# A minibinder at the surface of a sensor histidine kinase

The target was a sensor histidine kinase from Euryarchaeota.

Target sequence: MATIDFADYTRNLLDFLSKSYFMESKSIKLNSKIGNVYLGMDTAMPLGMIINELVSNSLKHGFQNAVEGNVNVTLELNGNEFTLEVSDDGIGFPENVDFRKTTSLGLQLVTTLVDQINGTIELERTRGTSFKIHFKELKCKVKV

Starting binder: SEEERRRARRRELRAIREQVREFREVLGDEDADRVERARERLAEALPRDPEERARRFEGVRQAAATLLRGQREKARRRQ

Structure prediction before any mutation:
Amino acid sequence: MATIDFADYTRNLLDFLSKSYFMESKSIKLNSKIGNVYLGMDTAMPLGMIINELVSNSLKHGFQNAVEGNVNVTLELNGNEFTLEVSDDGIGFPENVDFRKTTSLGLQLVTTLVDQINGTIELERTRGTSFKIHFKELKCKVKV
Amino acid sequence: SEEERRRARRRELRAIREQVREFREVLGDEDADRVERARERLAEALPRDPEERARRFEGVRQAAATLLRGQREKARRRQ
């Protein structure tokens, strides 16, 4: 069973996204901080799409009048639970919009994918937009 | 139309099979079958609107291509 170097995968994915969303007069950096994490294919594929949709959402909507900014992707393991965070320092997610009831097809897809990995998702608006996704990897290579 | 949606789905399945074939060459049958099932589950989650669906289908394909590139590089180092 193949395992995915998720730091490497995420770096390459963000590289692709930065080229796809090049904005001529803006300097928006896509950064990742992911440790030495290896995930199975069944977890890595939906996570890649979640990152794709959330980063794309930040690039499309987060920096309308800004000339620079950051989108950050981090993955941390605490005990047996992973937390994926996709955040930006842009204008923030609209205050009176519940992201679970939005008409955004991308965010609806994200919610569906989080459910597929038996995770949870929350939104923080303190310094821009931050989505945090909590999940557990059940089929890592961990024993004989 | 219903006919157009059916043709689009057939094109999607063909594209998935082509990419899965590449995974099979690198990872073998068992892992390629996992990729195929994951690609199909992701395709089922995509929106119904043809333009939005096509855009996101291409996104999934590119994300999978990125995974494949990593696996190919890993395989070359094990020579």
């Amino acid at each position: 069973m193949a395992t995915i170097d998720f730091a490497d995968y995420t770096r390459n994915l963000l590289d692709f996204l930065s080229k796809s969303y090049f904005m001529e007069s803006k300097s928006i950096k896509l950064n990742s901080k992911i440790g030495n994490v290896y995930l199975g294919m069944d977890t890595a594929m939906p996570l890649g799409m979640i990152i794709n949709e959330l980063v794309s959402n930040s690039l499309k909507h987060g920096f309308q009048n800004a000339v620079e900014g950051n989108v950050n992707v981090t993955l941390e393991l605490n005990g047996n639970e992973f937390t994926l965070e996709v955040s930006d320092d842009g204008i923030g997610f609209p205050e009176n919009v519940d992201f679970r009831k939005t008409t955004s097809l991308g965010l609806q897809l994200v919610t569906t994918l989080v459910d597929q990995i038996n995770g949870t998702i929350e939104l923080e608006r303190t310094r821009g937009t931050s989505f945090k996704i909590h999940f557990k990897e059940l089929k890592c290579k961990v024993k004989v | 139309s219903e006919e157009e949606r059916r043709r689009a789905r057939r094109r999607e399945l063909r594209a998935i099979r082509e990419q899965v074939r590449e995974f099979r060459e690198v990872l073998g049958d068992e892992d390629a079958d996992r990729v195929e099932r994951a690609r199909e589950r992701l395709a089922e989650a995509l929106p119904r609107d043809p333009e939005e669906r096509a855009r996101r289908f291409e996104g999934v394909r590119q994300a999978a291509a990125t995974l494949l590139r990593g696996q190919r590089e890993k395989a070359r180092r094990r020579q």

All structures and all effects of sequence changes were computed predictions, not measurements.

## The target's N-terminus and the helical surface nearby

There was reason to expect that Leu27Val, in the binder's first helix, weakened binding. Leu27 had rested against the target's Ala2, whereas the mutant could not be placed reliably on the target. Valine may have been too short to reach. The starting design remained the reference, the best design so far.

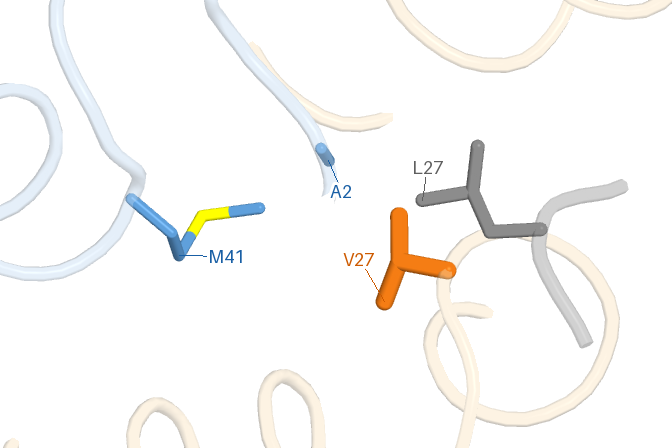
Leu27Val near target Ala2 and Met41, with the old side chain gray, the new one orange and target residues blue. Throughout, dashed lines are the polar contacts of just the one model drawn; the description keeps to bonds found in a majority of the models.

The mutant combining Val35Ala, Ala63Leu and Arg69Glu was set against the reference, and its predicted binding was superior. In the second helix, Ala35 kept the target's Met41 but gave up Met45. In the third, Leu63 reached target Leu13, Gly48 and Met49, where alanine had offered only a backbone hydrogen bond to Tyr9. Glu69 lost arginine's faint contact with target Asn12. Better filling at position 63 was plausible, but no substitution could be credited alone. All three were carried forward.

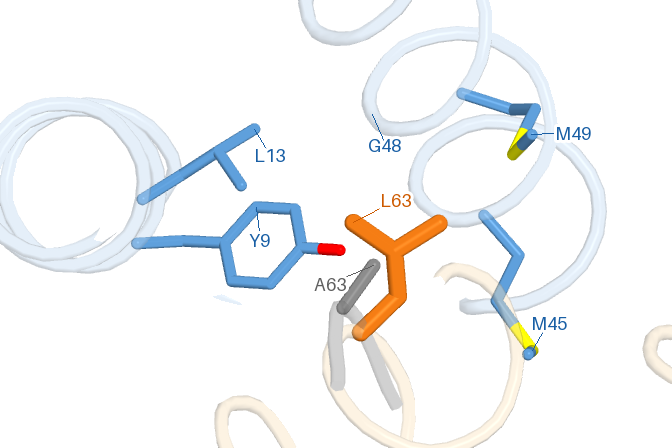
Ala63Leu with target Tyr9, Leu13, Met45, Gly48 and Met49.

Thr66Ile, compared with this new reference, gave stronger predicted binding. Threonine had touched only the target's Tyr9, while isoleucine also met Asn12, Leu13 and Phe16. It kept threonine's branched shape but replaced the hydroxyl with a larger hydrocarbon group, which probably suited this mostly nonpolar patch. Ile66 was retained.

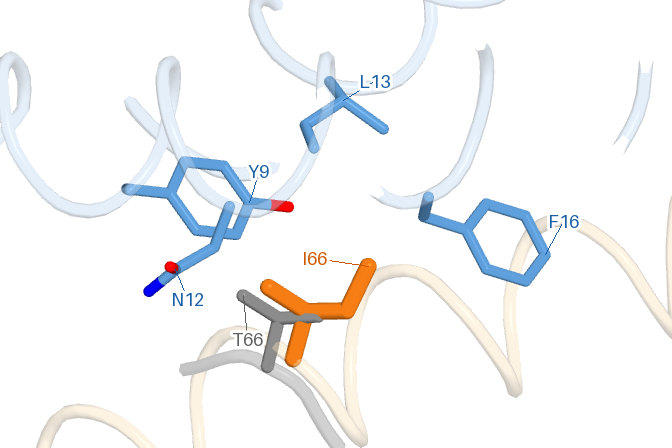
Thr66Ile with target Tyr9, Asn12, Leu13 and Phe16.

Ile66Leu likely disfavored complex formation, and strongly. Isoleucine's contacts from target Tyr9 to Phe16 gave way to an uncertain binding arrangement. The two side chains are isomers, so the result suggested that shape mattered as well as hydrophobicity: leucine branches one carbon farther from the backbone.

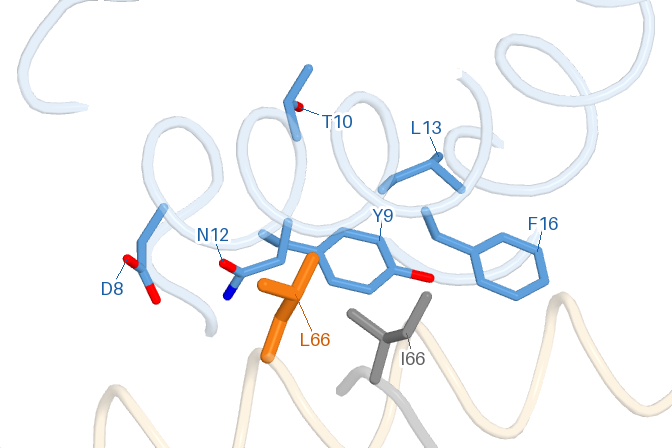
Ile66Leu overlaid on the earlier pose, with target Tyr9, Asn12, Leu13 and Phe16.

With Leu27Gln, the modelled complex seemed much more loosely bound. Leu27 had only grazed the target's Ala2 and Met41, yet the mutant had no dependable pose. Such light contacts hardly explained the loss. Since valine had also fared poorly, leucine may have helped hold the binder's own helices together.

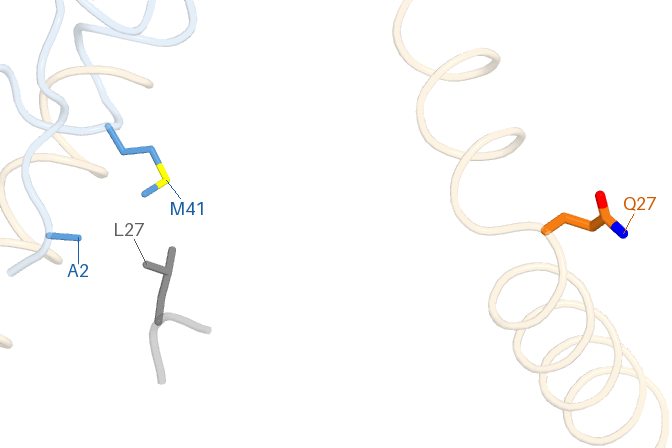
Leu27Gln overlaid on the earlier pose, with target Ala2 and Met41.

There was reason to expect that Ala38Arg made binding far weaker. Ala38, in the second helix, had lain against the target's Met45, and with arginine the binder's position became uncertain. A long, charged side chain probably could not fit where a methyl group had sufficed.

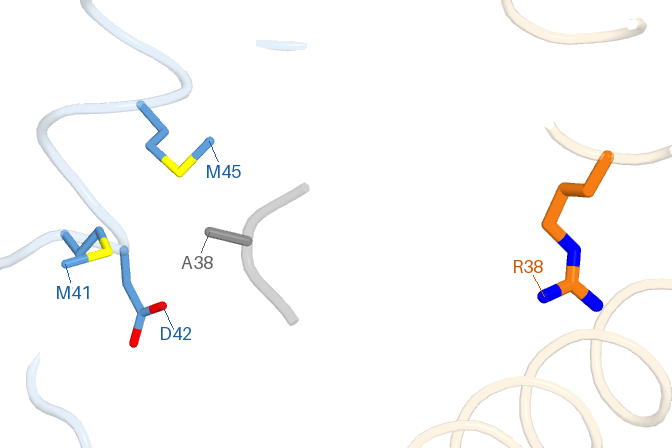
Ala38Arg overlaid on the earlier pose, with target Met41, Asp42 and Met45.

## The third helix and the loop before it

The Leu63Asn mutant was set against the reference, and its computed binding was superior. Leucine had touched target Leu13, Gly48, Met49 and Asn52. Asparagine kept the Leu13 contact and formed hydrogen bonds to the Gly48 backbone and to Asn52. The site evidently offered polar partners that an amide could satisfy and a hydrocarbon could not. This mutant became the reference.

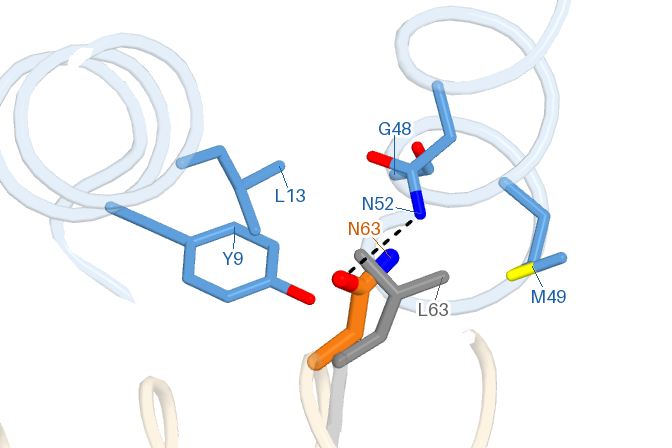
Leu63Asn with target Tyr9, Leu13, Gly48, Met49 and Asn52.

Leu67Lys gave much weaker predicted binding than the reference. Leu67, one helical turn beyond Asn63, had nestled against the target's Ile4 and Tyr9. No reliable complex emerged with lysine, presumably because a charge was costly in these nonpolar surroundings.

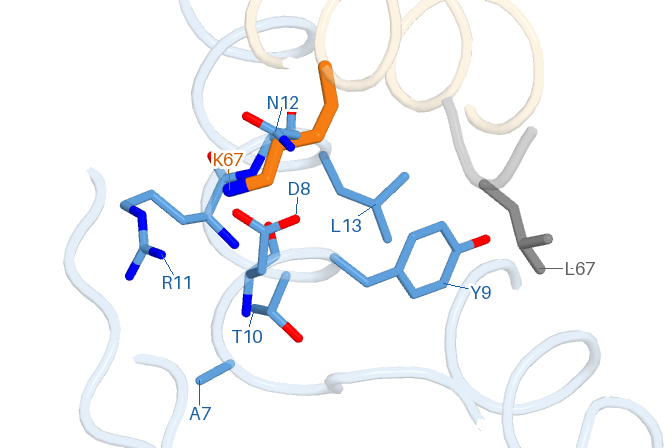
Leu67Lys overlaid on the earlier pose, with target residues Ala7 through Leu13.

Leu46Ala likely disfavored complex formation by a wide margin. Leu46 had reached from the binder's loop to the target's Leu109, while alanine made no lasting contact. Binder Asp31 also lost its hold on target Met1 and the Ala2 backbone. A new salt bridge from binder Lys74 to target Asp5 did not compensate, suggesting that the loop leucine was an anchor.

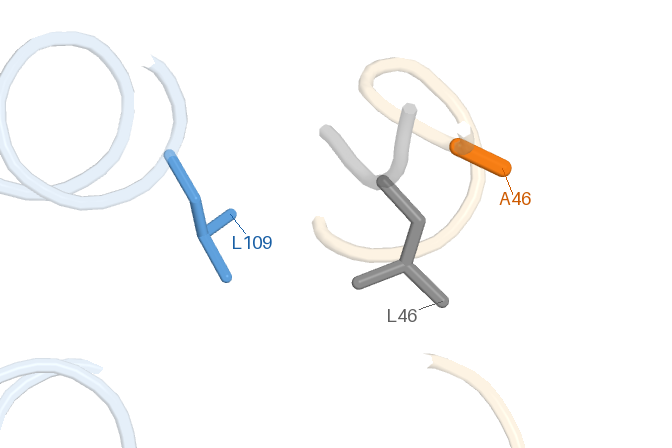
Leu46Ala with target Leu109.

With Leu42Glu, Leu46Met and Ile66Thr together, the predicted complex seemed far more loosely bound. Binder Leu42 had covered target Met45, Pro46, Met49 and Leu113, Leu46 had met Leu109, and Ile66 had occupied the Tyr9 patch. The mutant had no trustworthy placement. Putting a charge among nonpolar residues and undoing the earlier gain at position 66 could both have hurt, but the effects were inseparable.

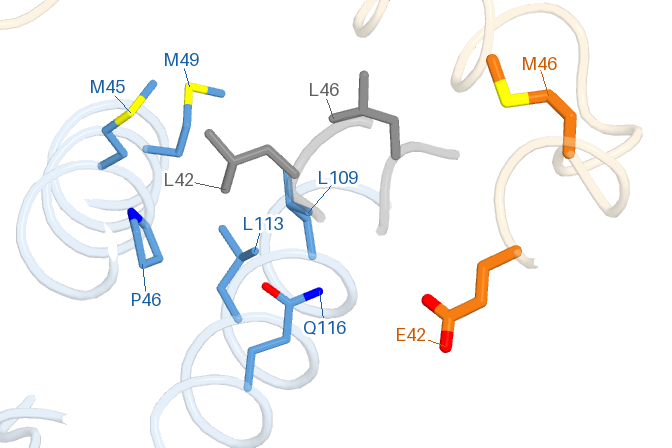
Leu42Glu and Leu46Met overlaid on the earlier pose, with target Met45, Pro46, Met49, Leu109 and Leu113.

There was reason to expect that Arg56Trp greatly weakened binding. Arg56, in the third helix, had formed a salt bridge with the target's Glu53 and touched Leu109. Tryptophan lay against Glu53 and Gly106 but could not pair with the charge. Binder Asp31 also slipped from the target's N-terminus, so the bulky ring may have disturbed the wider fit.

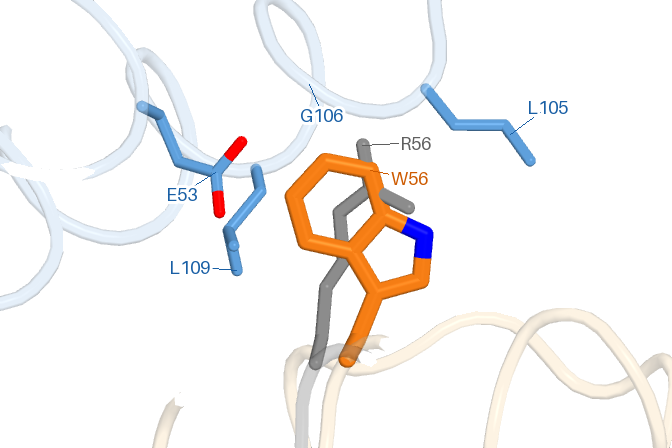
Arg56Trp with target Glu53, Leu105, Gly106 and Leu109.

## Around the methionine patch and its edges

The Val20Ala mutant was set against the reference, and its predicted binding was superior. Neither side chain at this first-helix position steadily touched the target. However, binder Phe23 gained contact with target Met45 and binder Leu27 with Ala2, while binder Arg41 lost a backbone hydrogen bond to target Gln116. The smaller residue may have let the helix settle closer. Ala20 was carried forward.

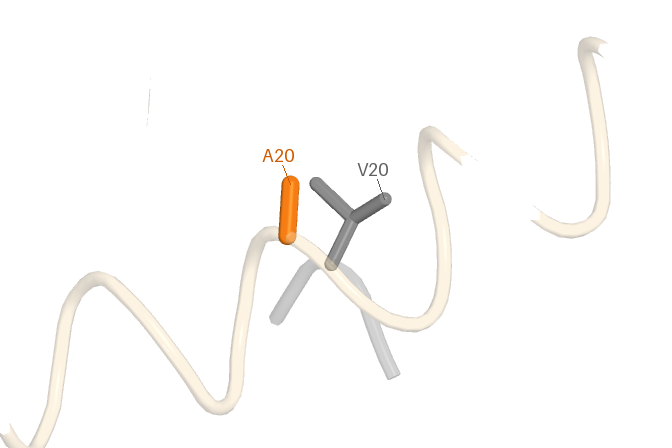
Val20Ala, with no target residue near enough to be drawn.

Leu67Val gave predicted binding about equivalent to that of the reference. Valine kept leucine's contacts with target Ile4, Tyr9 and Met45, though it missed Met41. Taken with the lysine result, this suggested that nonpolar character mattered more here than exact size. Leu67 stayed.

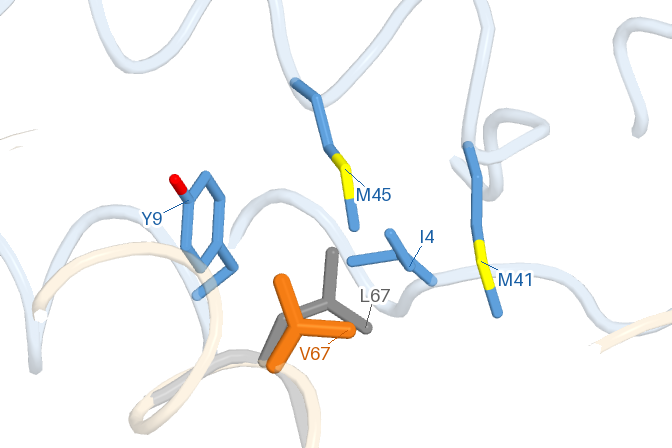
Leu67Val with target Ile4, Tyr9, Met41 and Met45.

Asp31Glu, Asn63Ile and Ile66Glu together likely disfavored complex formation. Glu31 lost aspartate's hydrogen bond to the target's Ala2 backbone and only brushed nearby residues. Ile63 added nonpolar contacts but forfeited the hydrogen bonds to target Gly48 and Asn52. Glu66 kept target Asn12 and Leu13 but lost the aromatic Tyr9 and Phe16. Any of these changes could have contributed.

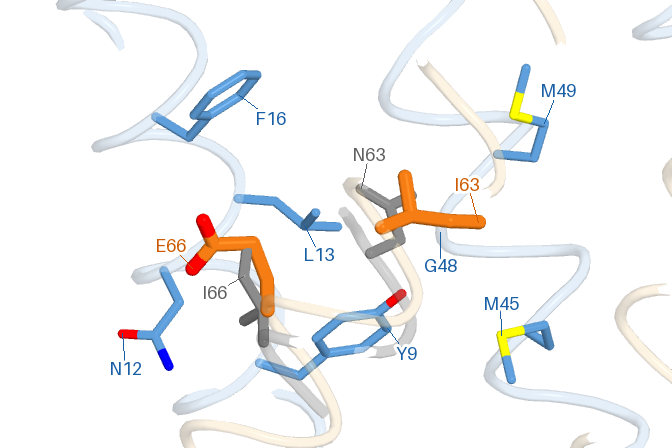
Asn63Ile and Ile66Glu with target Tyr9, Asn12, Leu13, Phe16, Gly48 and Met49.

With Glu30Arg, Arg56Glu and Ile66Phe, the modelled complex seemed much more loosely bound, and its geometry was uncertain. Glu30 had made no regular target contact. Replacing Arg56 would have turned the attraction to target Glu53 into repulsion, and phenylalanine may have been too bulky for the site beside target Tyr9 and Phe16. Neither explanation was tested separately.

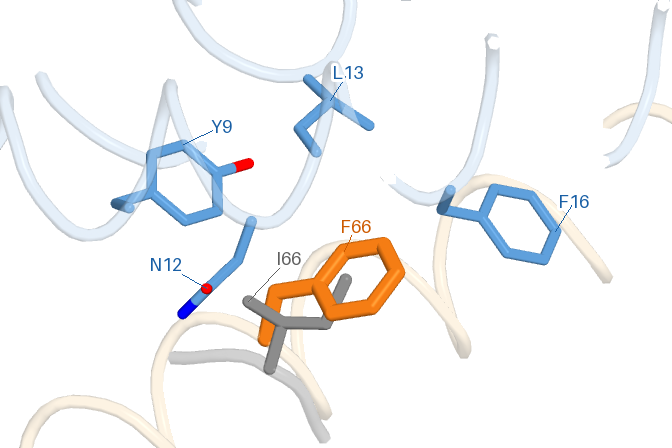
Ile66Phe with target Tyr9, Asn12, Leu13 and Phe16.

There was reason to expect that Arg34Ile, Arg39Leu and Arg55Asn together made binding neither stronger nor weaker. Ile34 kept the target's Met1 and exchanged Asp42 for Met41. Leu39 touched target Met45, as arginine had. Asn55 removed a positive charge near target Lys60 but made no steady contact. These arginines appeared replaceable as a group, although gains and losses could have cancelled. The reference was unchanged.

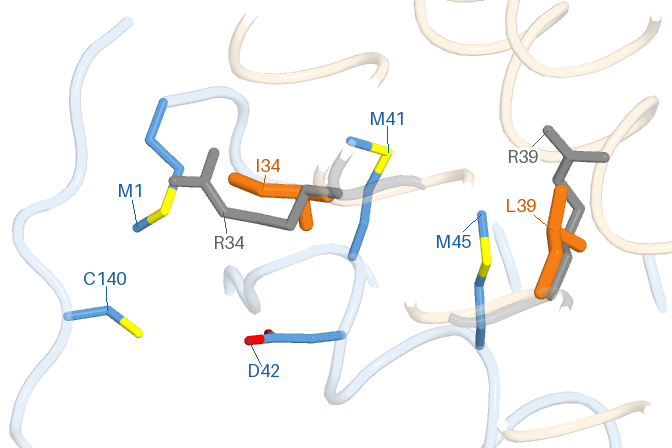
Arg34Ile and Arg39Leu with target Met1, Met41, Asp42 and Met45.

The Leu67Ile mutant was set against the reference, and its computed binding was essentially indistinguishable. Like valine, isoleucine retained target Ile4, Tyr9 and Met45 and lost Met41. Position 67 thus tolerated the exchange of isomers that its neighbor, position 66, had not. Leucine was again kept.

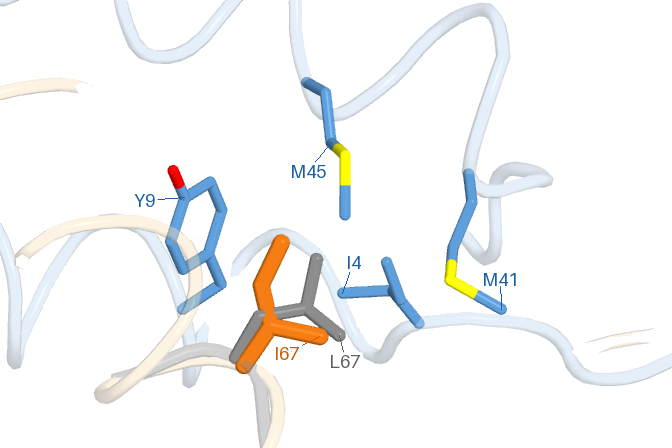
Leu67Ile with target Ile4, Tyr9, Met41 and Met45.

Gln62Glu, Asn63Leu and Leu67Ile together gave weaker predicted binding than the reference. Glu62 still touched the target's Phe16, and Ile67 behaved as it had alone. Leu63 spread over target Tyr9, Leu13, Met45, Gly48 and Met49 but lacked asparagine's hydrogen bonds. Given the earlier direct comparison at position 63, that loss was the likeliest cause, though the new charge at position 62 could have contributed.

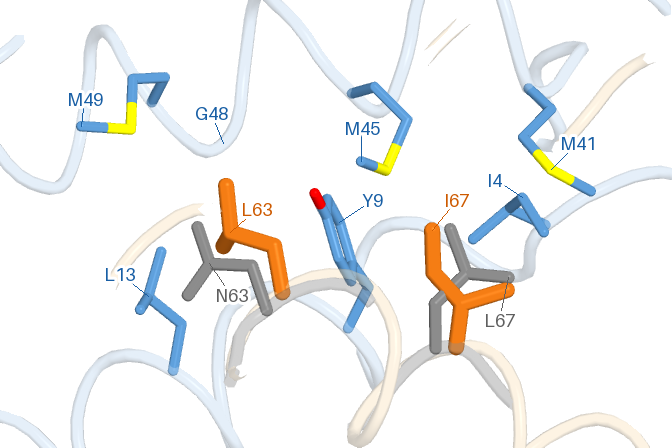
Asn63Leu and Leu67Ile with target Ile4, Tyr9, Leu13, Met45, Gly48 and Met49.

Arg34Asp likely disfavored complex formation severely. Arg34 had lain against the target's Met1 and Asp42, whereas aspartate found no stable partner. The binder shifted, and its Leu27 and Asp31 lost contacts at the target's N-terminus. Because isoleucine had been tolerated in a combined mutant, a positive charge seemed dispensable. Repulsion from Asp42 or lost nonpolar contact was a better explanation.

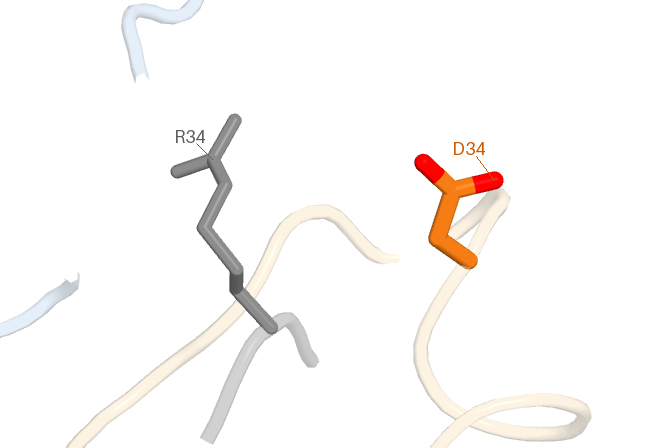
Arg34Asp, with the earlier binder overlaid on the new pose and no target residue near enough to be drawn.

## The assembled interface

The best design was the reference established by Val20Ala. It differed from the start by Val20Ala, Val35Ala, Ala63Asn, Thr66Ile and Arg69Glu. Its predicted binding was far stronger than that of the starting design, and its interface was modelled with confidence.

Final binder: SEEERRRARRRELRAIREQAREFREVLGDEDADRAERARERLAEALPRDPEERARRFEGVRQNAAILLEGQREKARRRQ

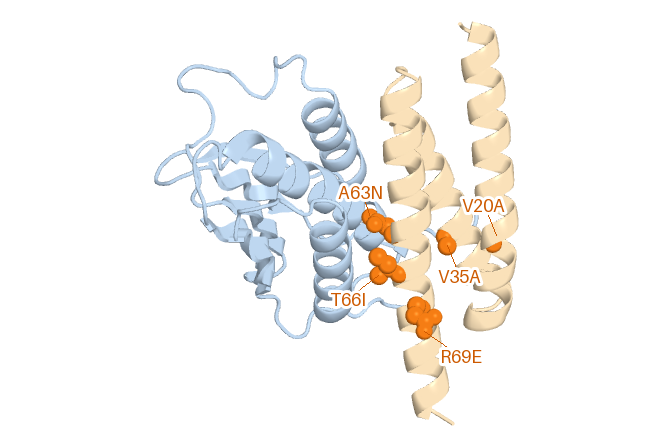
The whole final complex, with the target pale blue, the binder pale orange and side chains that differ from the start shown as orange spheres.

The predictions favored a largely nonpolar interface with precisely placed polar groups. On the binder's third helix, they preferred isoleucine at 66 against target Tyr9, Leu13 and Phe16, while leucine, isoleucine or valine served at 67 beside Ile4 and Tyr9. Asparagine at 63 supplied hydrogen bonds to target Gly48 and Asn52, and arginine at 56 paired with Glu53.

Elsewhere, they favored leucine at binder positions 27 and 46, facing target Ala2 and Leu109, and small alanines at 20 and 38. Binder Leu42 over the target's Met45 and Met49, and binder Asp31 at the Ala2 backbone, also seemed worth keeping, although neither was changed alone.

The changes to avoid, according to these predictions, were shortening Leu27 or Leu46, making position 27 polar, and placing lysine at 67, arginine at 38, aspartate at 34 or tryptophan at 56. Hydrophobicity alone was an unreliable guide: leucine was disfavored at 66, probably for its shape, and at 63, probably because it left the target's polar groups without a partner.